User: The target is a LysR substrate-binding domain-containing protein from Actinomycetes.

Target sequence: MTRGEQPGRGVRRYLLRRARIGVQLAQHHPLAEHPEIEIADAAAYPLRLPDRAANPVIHDQLSALFRDTRPHPRFHTPAVSFDMSQRDLRDGVTLAPAGEAAVTAQPAGLTWRPLRGAPSLTIHLVLPREQSPLHRRIRAVAKTLAHELHWLPD

Starting minibinder: MSLLEYFKKQLEKNKHFIKKYGIKFNGVVDDDDDEDEQEVDHVEDHPYGDDVIEKAVKLANRVKKELKQ

Computed backbone of the complex, before any changes:
């Protein structure tokens, strides 16, 4: 099979989930007093990013949100142990940029606040440009599921 | 077993179905005003992040149920 040299290349992307970007932080963190956090204010704290090996695109895109802030934040990767990473968050030492959780509660002692003006985290279903009846059925099911599970804002 | 490990195992069970039909998922940061449907030249293959894994598994399982696979 050739490396995608077939005629008619292209794909269709269908928005499946959209979530605001914010920061996970200690429940009593000073920034948690605000309903929304300015990106520049978050940048004053060390920021924990997701493991780049697990998702390099999201890691790099989240770090880019702070490219022009003053000060520039220190970025940390997740600690080797879960307990050490959670302690830093609960102690208010670090903030963790993350999309808003659709269905899960925050761990004890932590909360989440949106970042003002930040773009969204999105997930798309990607299907071939030339679609079979099965592909159309899959898209229809995906649309229904996304609605049922509130993956898209109303 | 953690919830993430559970979804990773479920994704492995569904990879044949996903690959057979050319289905992909792409998780990105983008503008809030993106359209519901877009035609693009290419979407880069990246390892699925945790959130993408969950959504992919939930969709695959629902499609199989609806299609009785």
């Amino acid at each position: 099979m050739t490396r995608g040299e077939q005629p008619g290349r292209g794909v269709r992307r269908y928005l499946l989930r959209r979530a605001r970007i914010g920061v996970q932080l200690a429940q009593h963190h000073p920034l948690a007093e605000h309903p929304e956090i300015e990106i520049a204010d978050a940048a004053a704290y060390p920021l924990r990013l997701p493991d780049r090996a697990a998702n390099p695109v999201i890691h790099d895109q989240l770090s880019a949100l702070f490219r022009d802030t003053r000060p520039h934040p220190r970025f940390h990767t997740p600690a080797v142990s879960f307990d050490m990473s959670q302690r830093d968050l609960r102690d208010g030492v670090t903030l963790a940029p993350a999309g808003e959780a659709a269905v899960t509660a925050q761990p004890a002692g932590l909360t989440w606040r949106p970042l003002r003006g930040a773009p969204s985290l999105t997930i798309h279903l990607v299907l071939p440009r030339e679609q079979s009846p099965l592909h159309r059925r899959i898209r229809a099911v995906a649309k229904t599921l996304a609605h049922e599970l509130h993956w898209l804002p109303d | 077993m953690s919830l993430l490990e559970y979804f990773k195992k479920q994704l492995e069970k569904n990879k044949h179905f996903i690959k057979k039909y050319g289905i992909k998922f792409n998780g990105v940061v983008d503008d809030d005003d993106d359209e519901d449907e877009q035609e693009v030249d290419h979407v880069e293959d990246h390892p699925y992040g945790d959130d993408v894994i969950e959504k992919a598994v939930k969709l695959a399982n629902r499609v199989k149920k609806e299609l009785k696979q």

The structures and binding effects here come from a prediction model, so they are plausible guesses rather than measurements.

The first trial mutates the binder with K24->V, G49->K and E66->P. K24 pairs backbones with target V126 and rests against it, while G49 and E66 only graze the target. What happens?

Reply: Predicted binding is far weaker, and the model cannot place the binder reliably. Proline may disrupt the second helix, though any of the mutations could be responsible.

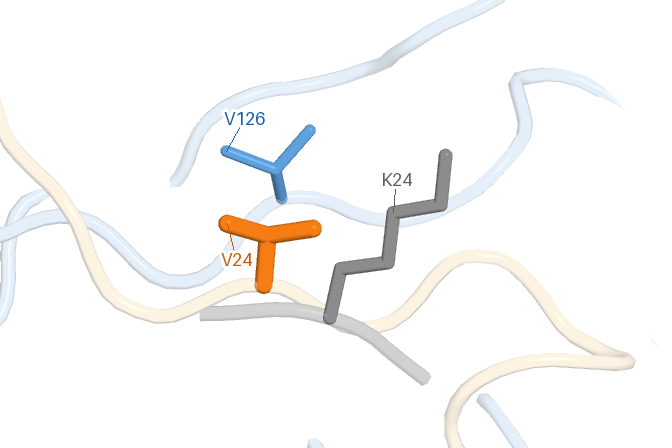
K24->V beside target V126, with the old side chain gray, the new one orange and the target blue. Throughout, dashed lines are the polar contacts of just the one model drawn; a bond that most other predictions lack is treated as absent in the text.

User: Next come E37->Q, Q38->E and V43->G. On the binder's second strand, E37 forms salt bridges with target R12 and R139, and Q38 hydrogen-bonds to target R13. Loop residue V43 touches target R13 and V126.

Reply: This is far inferior by the score, with no dependable pose. Glutamine cannot form salt bridges and glycine has no side chain to pack, so both losses may matter.

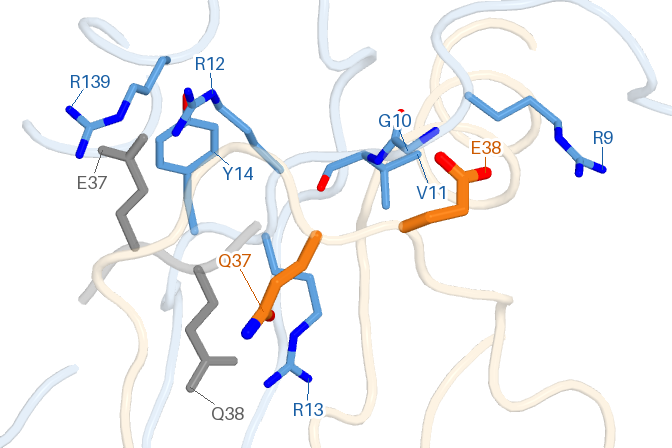
E37->Q and Q38->E near target R12, R13 and R139, overlaid on the baseline pose.

User: What about V29->Y, E37->F and G49->T? V29, on the first strand, sits against target I21, Q61 and P119. E37 pairs with arginines, and G49 skims target N55.

Reply: Predicted binding is much weaker, and the placement is uncertain. Tyrosine may crowd the valine's site, while phenylalanine removes E37's charge.

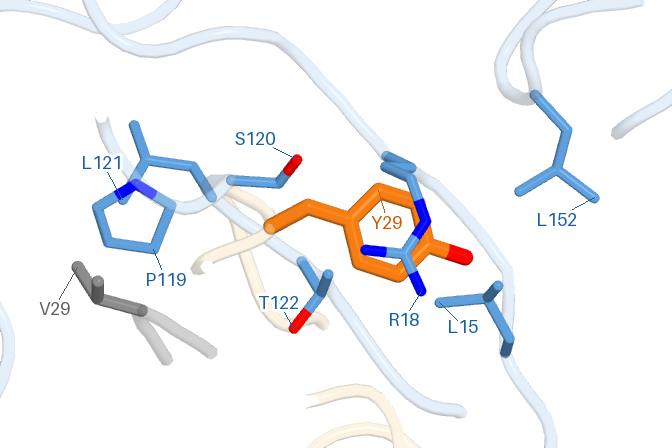
V29->Y near target P119 and L121, overlaid on the baseline pose.

User: Now D30->S, E54->I and R62->M. Loop residue D30 forms a salt bridge with target R18, helical R62 forms one with target E148, and E54 brushes target V103.

Reply: By the score it is far inferior, and no clear complex emerges. Each replacement is neutral, so lost charge pairing is a plausible cause.

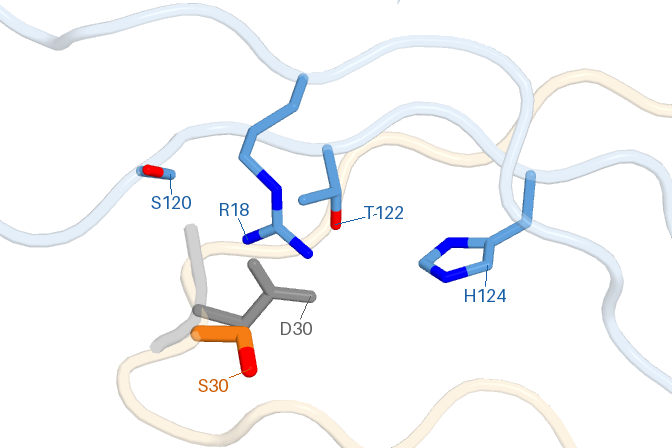
D30->S near target R18, S120 and T122.

User: How do E37->M, Q38->E and E66->L fare? E37 and Q38 hold target R12, R139 and R13, while E66 lies at the interface's edge.

Reply: Predicted binding is again far weaker, without a trustworthy pose. An acid at 38 apparently cannot make up for the other changes.

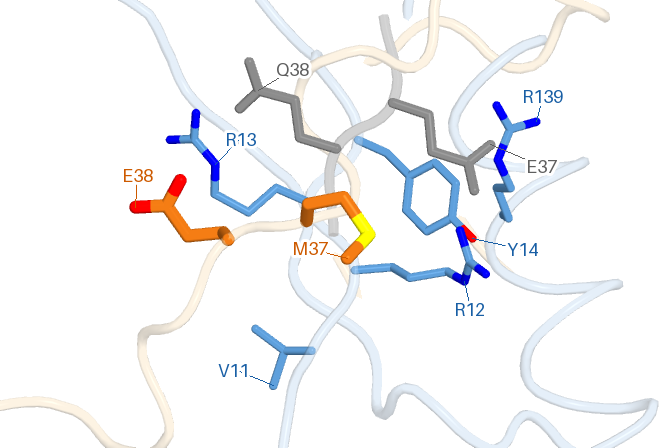
Q38->E and E37->M near target R12, R13 and R139, overlaid on the baseline pose.

User: And I23->L, E35->R and E37->L? In the binder's loops, I23 nestles against target L127 and I138, and E35 grazes target L15. E37 has its salt bridges.

Reply: The variant is far inferior by the score and has no settled position. Removing acids and adding arginine probably suits this arginine-rich surface poorly.

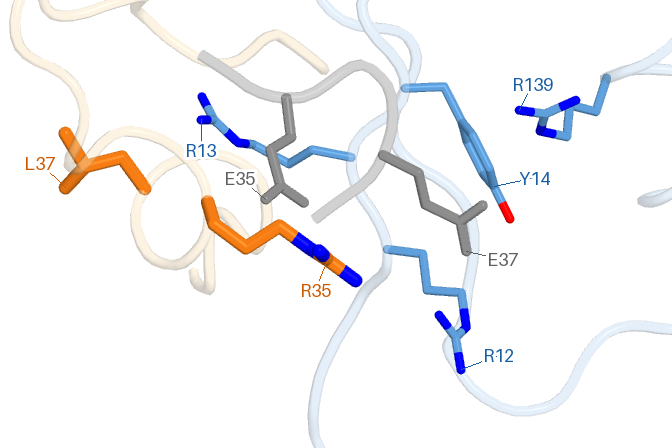
E37->L and E35->R near target R12, R13 and R139, overlaid on the baseline pose.

User: Take F17->L, I23->T and Q38->N. F17 has no lasting target contact, I23 meets target L127 and I138, and Q38 bonds to target R13.

Reply: Predicted binding comes out far weaker, with an unreliable pose. Threonine offers less hydrophobic surface, and the shorter asparagine may not reach R13.

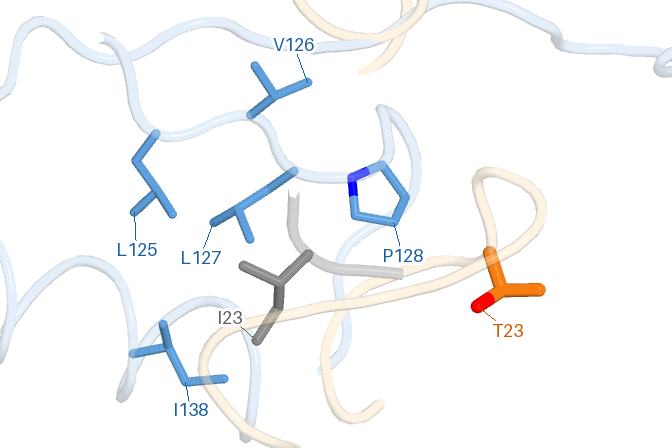
I23->T near target L127 and I138, overlaid on the baseline pose.

User: What of Y21->N, I23->L and V40->T? Y21, in the first helix, leans on target L134, I23 on target L127 and I138, and V40 on target R13.

Reply: This too is far inferior by the score, and the model is unsure where it sits. More polar residues at 21 and 40 may erode packing.

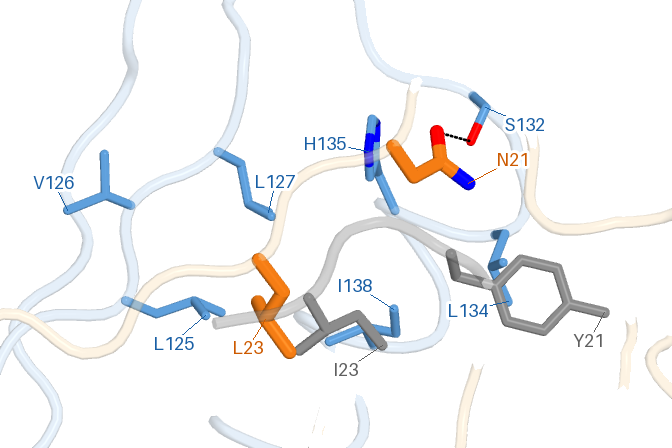
I23->L and Y21->N near target L127, L134 and I138.

User: Next are K24->L, D32->P and Y48->R. K24 lies against target V126, loop residue D32 bonds to target R18 and S120, and Y48 makes no consistent contact.

Reply: Much weaker binding is predicted, with no convincing pose. Proline removes an acid and stiffens the loop, either of which could contribute.

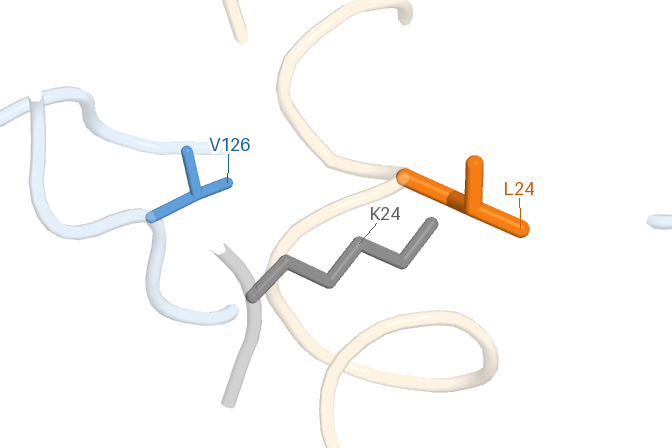
K24->L beside target V126, overlaid on the baseline pose.

User: What does E54->K do alone? This second-helix glutamate only brushes target V103.

Reply: Predicted binding is far weaker, and the pose becomes uncertain. So light a contact does not explain that. The charge reversal may be unfavorable near a target with so many arginines.

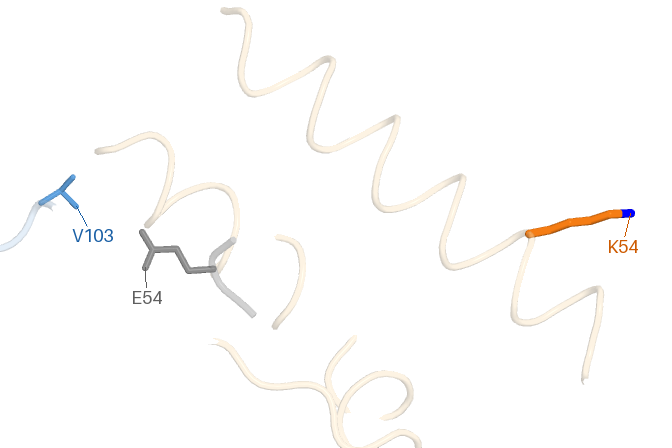
E54->K near target V103, overlaid on the baseline pose.

User: Then Q38->D, V40->S and K55->W? Q38 and V40 contact target R13. Helical K55 touches target I123 and W151, close to the like-charged target R17.

Reply: The result is far inferior by the score and cannot be placed with confidence. Shorter strand side chains may loosen the hold on R13, or tryptophan may be too bulky.

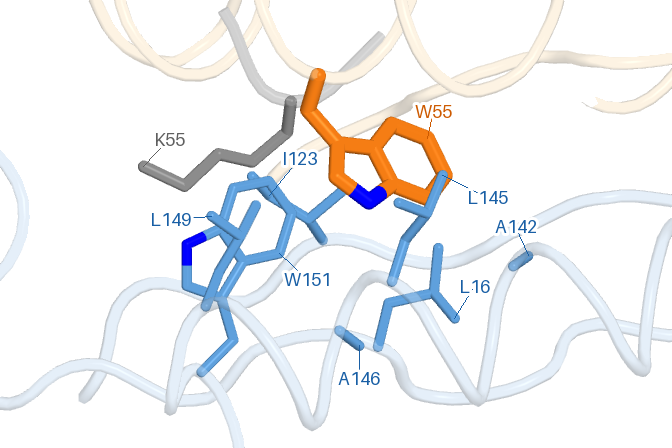
K55->W near target L16, I123 and W151.

User: How about G27->Q? This first-strand glycine makes only glancing contact with target I58, T122 and I123.

Reply: Predicted binding is stronger, and this becomes the baseline. Q27 packs against target L121 and I123, while binder H46 gains contact with target N55 and P56. The side chain probably fills empty space and steadies the strand, since glycine favors sheets poorly.

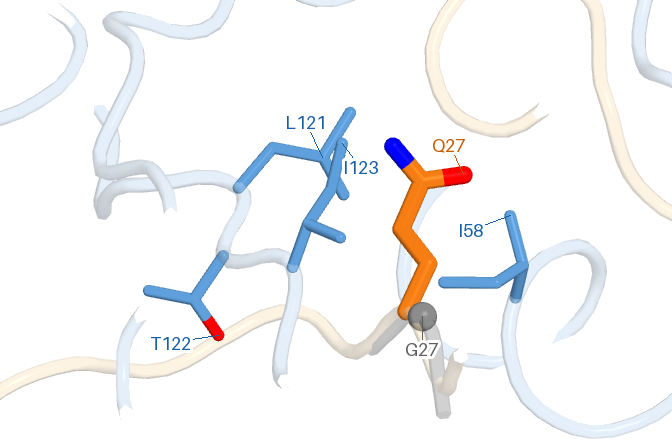
G27->Q among target I58, L121, T122 and I123.

User: Now N26->V, V28->Q and P47->E. N26 hydrogen-bonds to target R13 and pairs backbones with target H124. V28 pairs with target T122, and loop residue P47 skims target A54.

Reply: This is superior by the score, so all three mutations carry forward. The strand pairing persists, V26 rests on target V126, and Q28 takes over the bond to R13. E47 forms a backbone bond with A54, perhaps because it has the amide hydrogen that proline lacks. Their separate contributions are unknown.

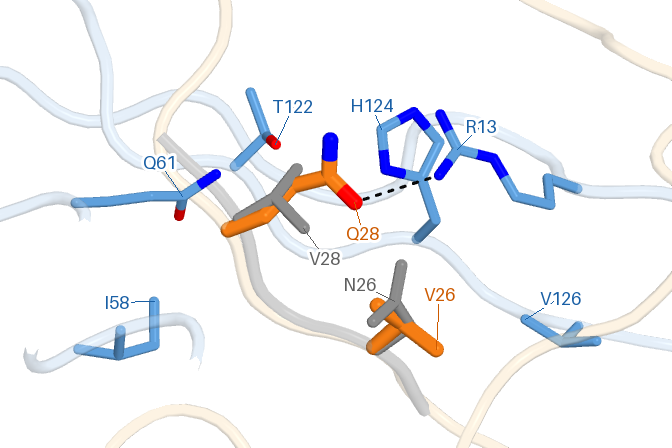
V28->Q and N26->V near target R13, T122, H124 and V126.

User: What follows from Y21->L, E37->K and Q38->L? Y21 touches target L134, E37 pairs with target R12, and Q38 bonds to target R13.

Reply: Predicted binding is far weaker than the baseline's. L21 keeps L134 and adds target I138, but K37 loses the salt bridge, L38 loses steady contact, and binder D36 unpairs from target L15. The second strand seems to peel away, plausibly because lysine repels the arginines.

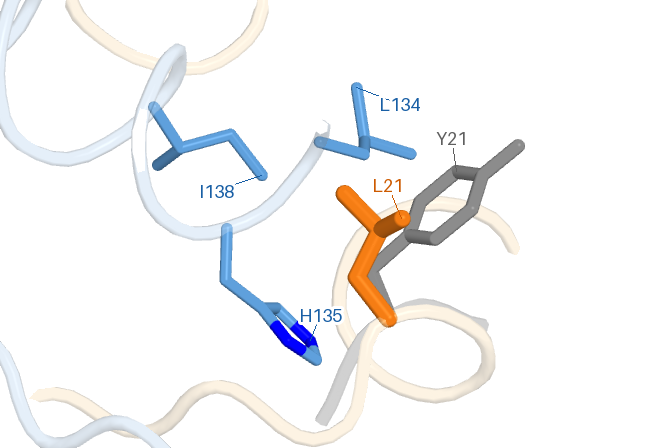
Y21->L near target L134, H135 and I138.

User: And E35->L, E37->K and K55->D? E35 has no regular partner, E37 pairs with target R12, and K55 touches target L16, I123 and W151 near R17.

Reply: By the score, this is far inferior. D55 gains a salt bridge with R17, and L35 packs against target L15. However, K37 loses R12, and the bonds from binder D36 to L15 and Q38 to R13 disappear. That echoes the previous trial, pointing toward the shared E37->K without isolating it.

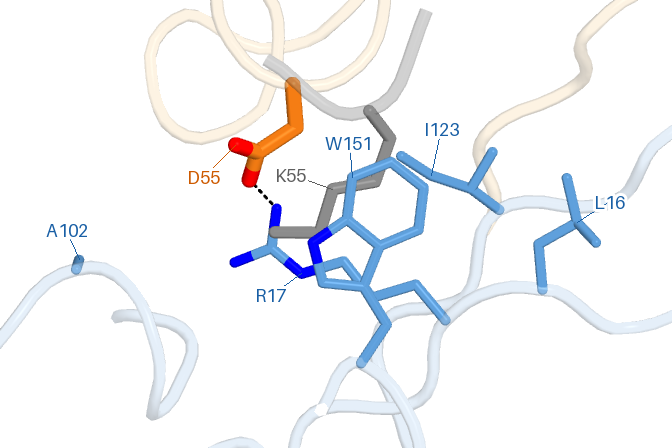
K55->D near target L16, R17 and W151.

User: Consider D30->E, E39->D and K58->I. D30 contacts target S120 and T122, E39 forms a salt bridge with target R129, and helical K58 lies on target W151.

Reply: Stronger binding is predicted, making this the new baseline. E30 forms a salt bridge with target R18, D39 shifts its bridge to target R12, and I58 packs against target L145, L149 and W151. Binder D34 and E37 also gain bridges to target R13 and R139. Better charge pairing and hydrophobic coverage may both help.

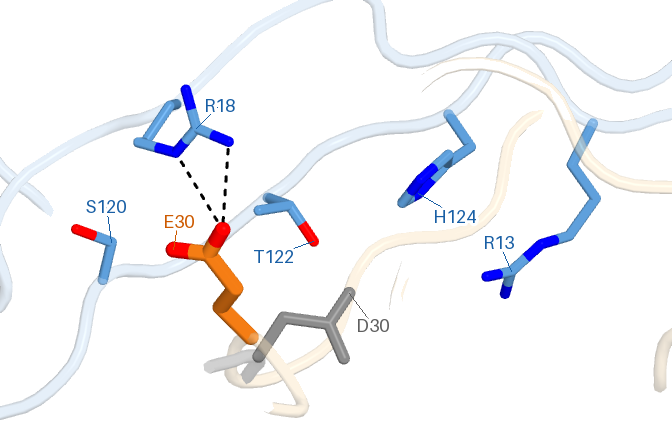
D30->E near target R18, S120 and T122.

User: What about Y21->D, Q28->M and E47->N? Y21 rests on target L134, Q28 hydrogen-bonds to target R13, and E47 bonds to the backbone of target A54.

Reply: Predicted binding is much weaker. D21 loses the L134 packing, M28 touches R13 without bonding to it, and N47 only grazes A54. Binder E30 also swings from target R18 to R13. These losses probably add up.

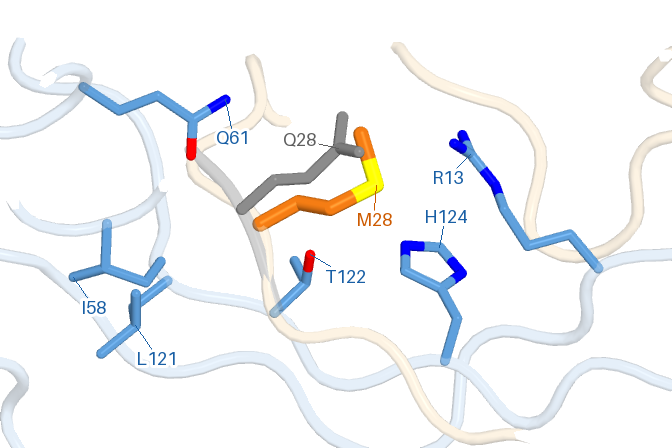
Q28->M near target R13, T122 and H124.

User: Next, L3->A, I23->L and Q28->E. First-helix L3 brushes target T104, I23 contacts target L127 and I138, and Q28 bonds to target R13.

Reply: It is inferior to the baseline by the score. A3 makes no steady contact, and L23 loses L127. E28 gains a salt bridge with R13, but binder D34 and Q38 lose their bonds to that arginine, suggesting competition for one partner.

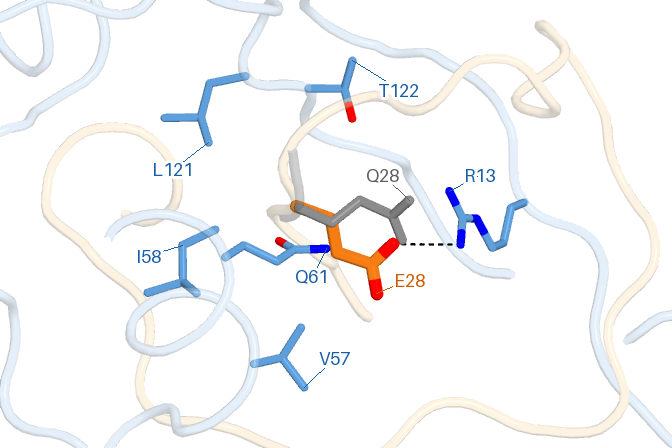
Q28->E near target R13 and T122.

User: Which design is best overall, and what does this target want?

Reply: The best carries N26->V, G27->Q, V28->Q, D30->E, E39->D, P47->E and K58->I. Its modelled interface is confident, and its predicted binding is far stronger than the start's.

Final sequence: MSLLEYFKKQLEKNKHFIKKYGIKFVQQVEDDDDEDEQDVDHVEDHEYGDDVIEKAVILANRVKKELKQ

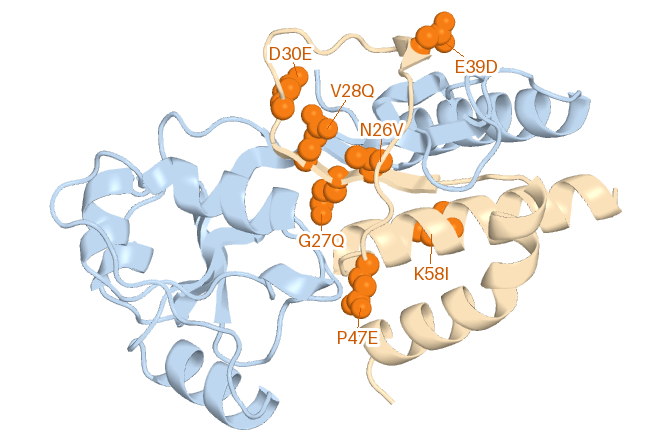
The final complex, with the target pale blue, the binder pale orange and side chains that differ from the start as orange spheres.

The predictions favor two binder strands pairing with the target's backbone: positions 24 to 30 along target V126 to S120, and 36 to 40 along target L15 to V11. The first suits valine at 26 and glutamine at 27 and 28.

Acids at binder 30, 34, 37, 39 and 51 meet target arginines, while neutral Q38 bonds to R13. Hydrophobic Y21, I23, F25, I58, L59, V63 and L67 cover the target's nonpolar patches, including L125, L134, I138, L145 and W151.

The predictions disfavor lysine at 54 and glycine at 27. Every variant replacing Y21, I23, E37 or Q38 also fares worse, though always alongside other mutations. Avoid trading acids for positive residues, or adding a salt bridge at the cost of existing bonds.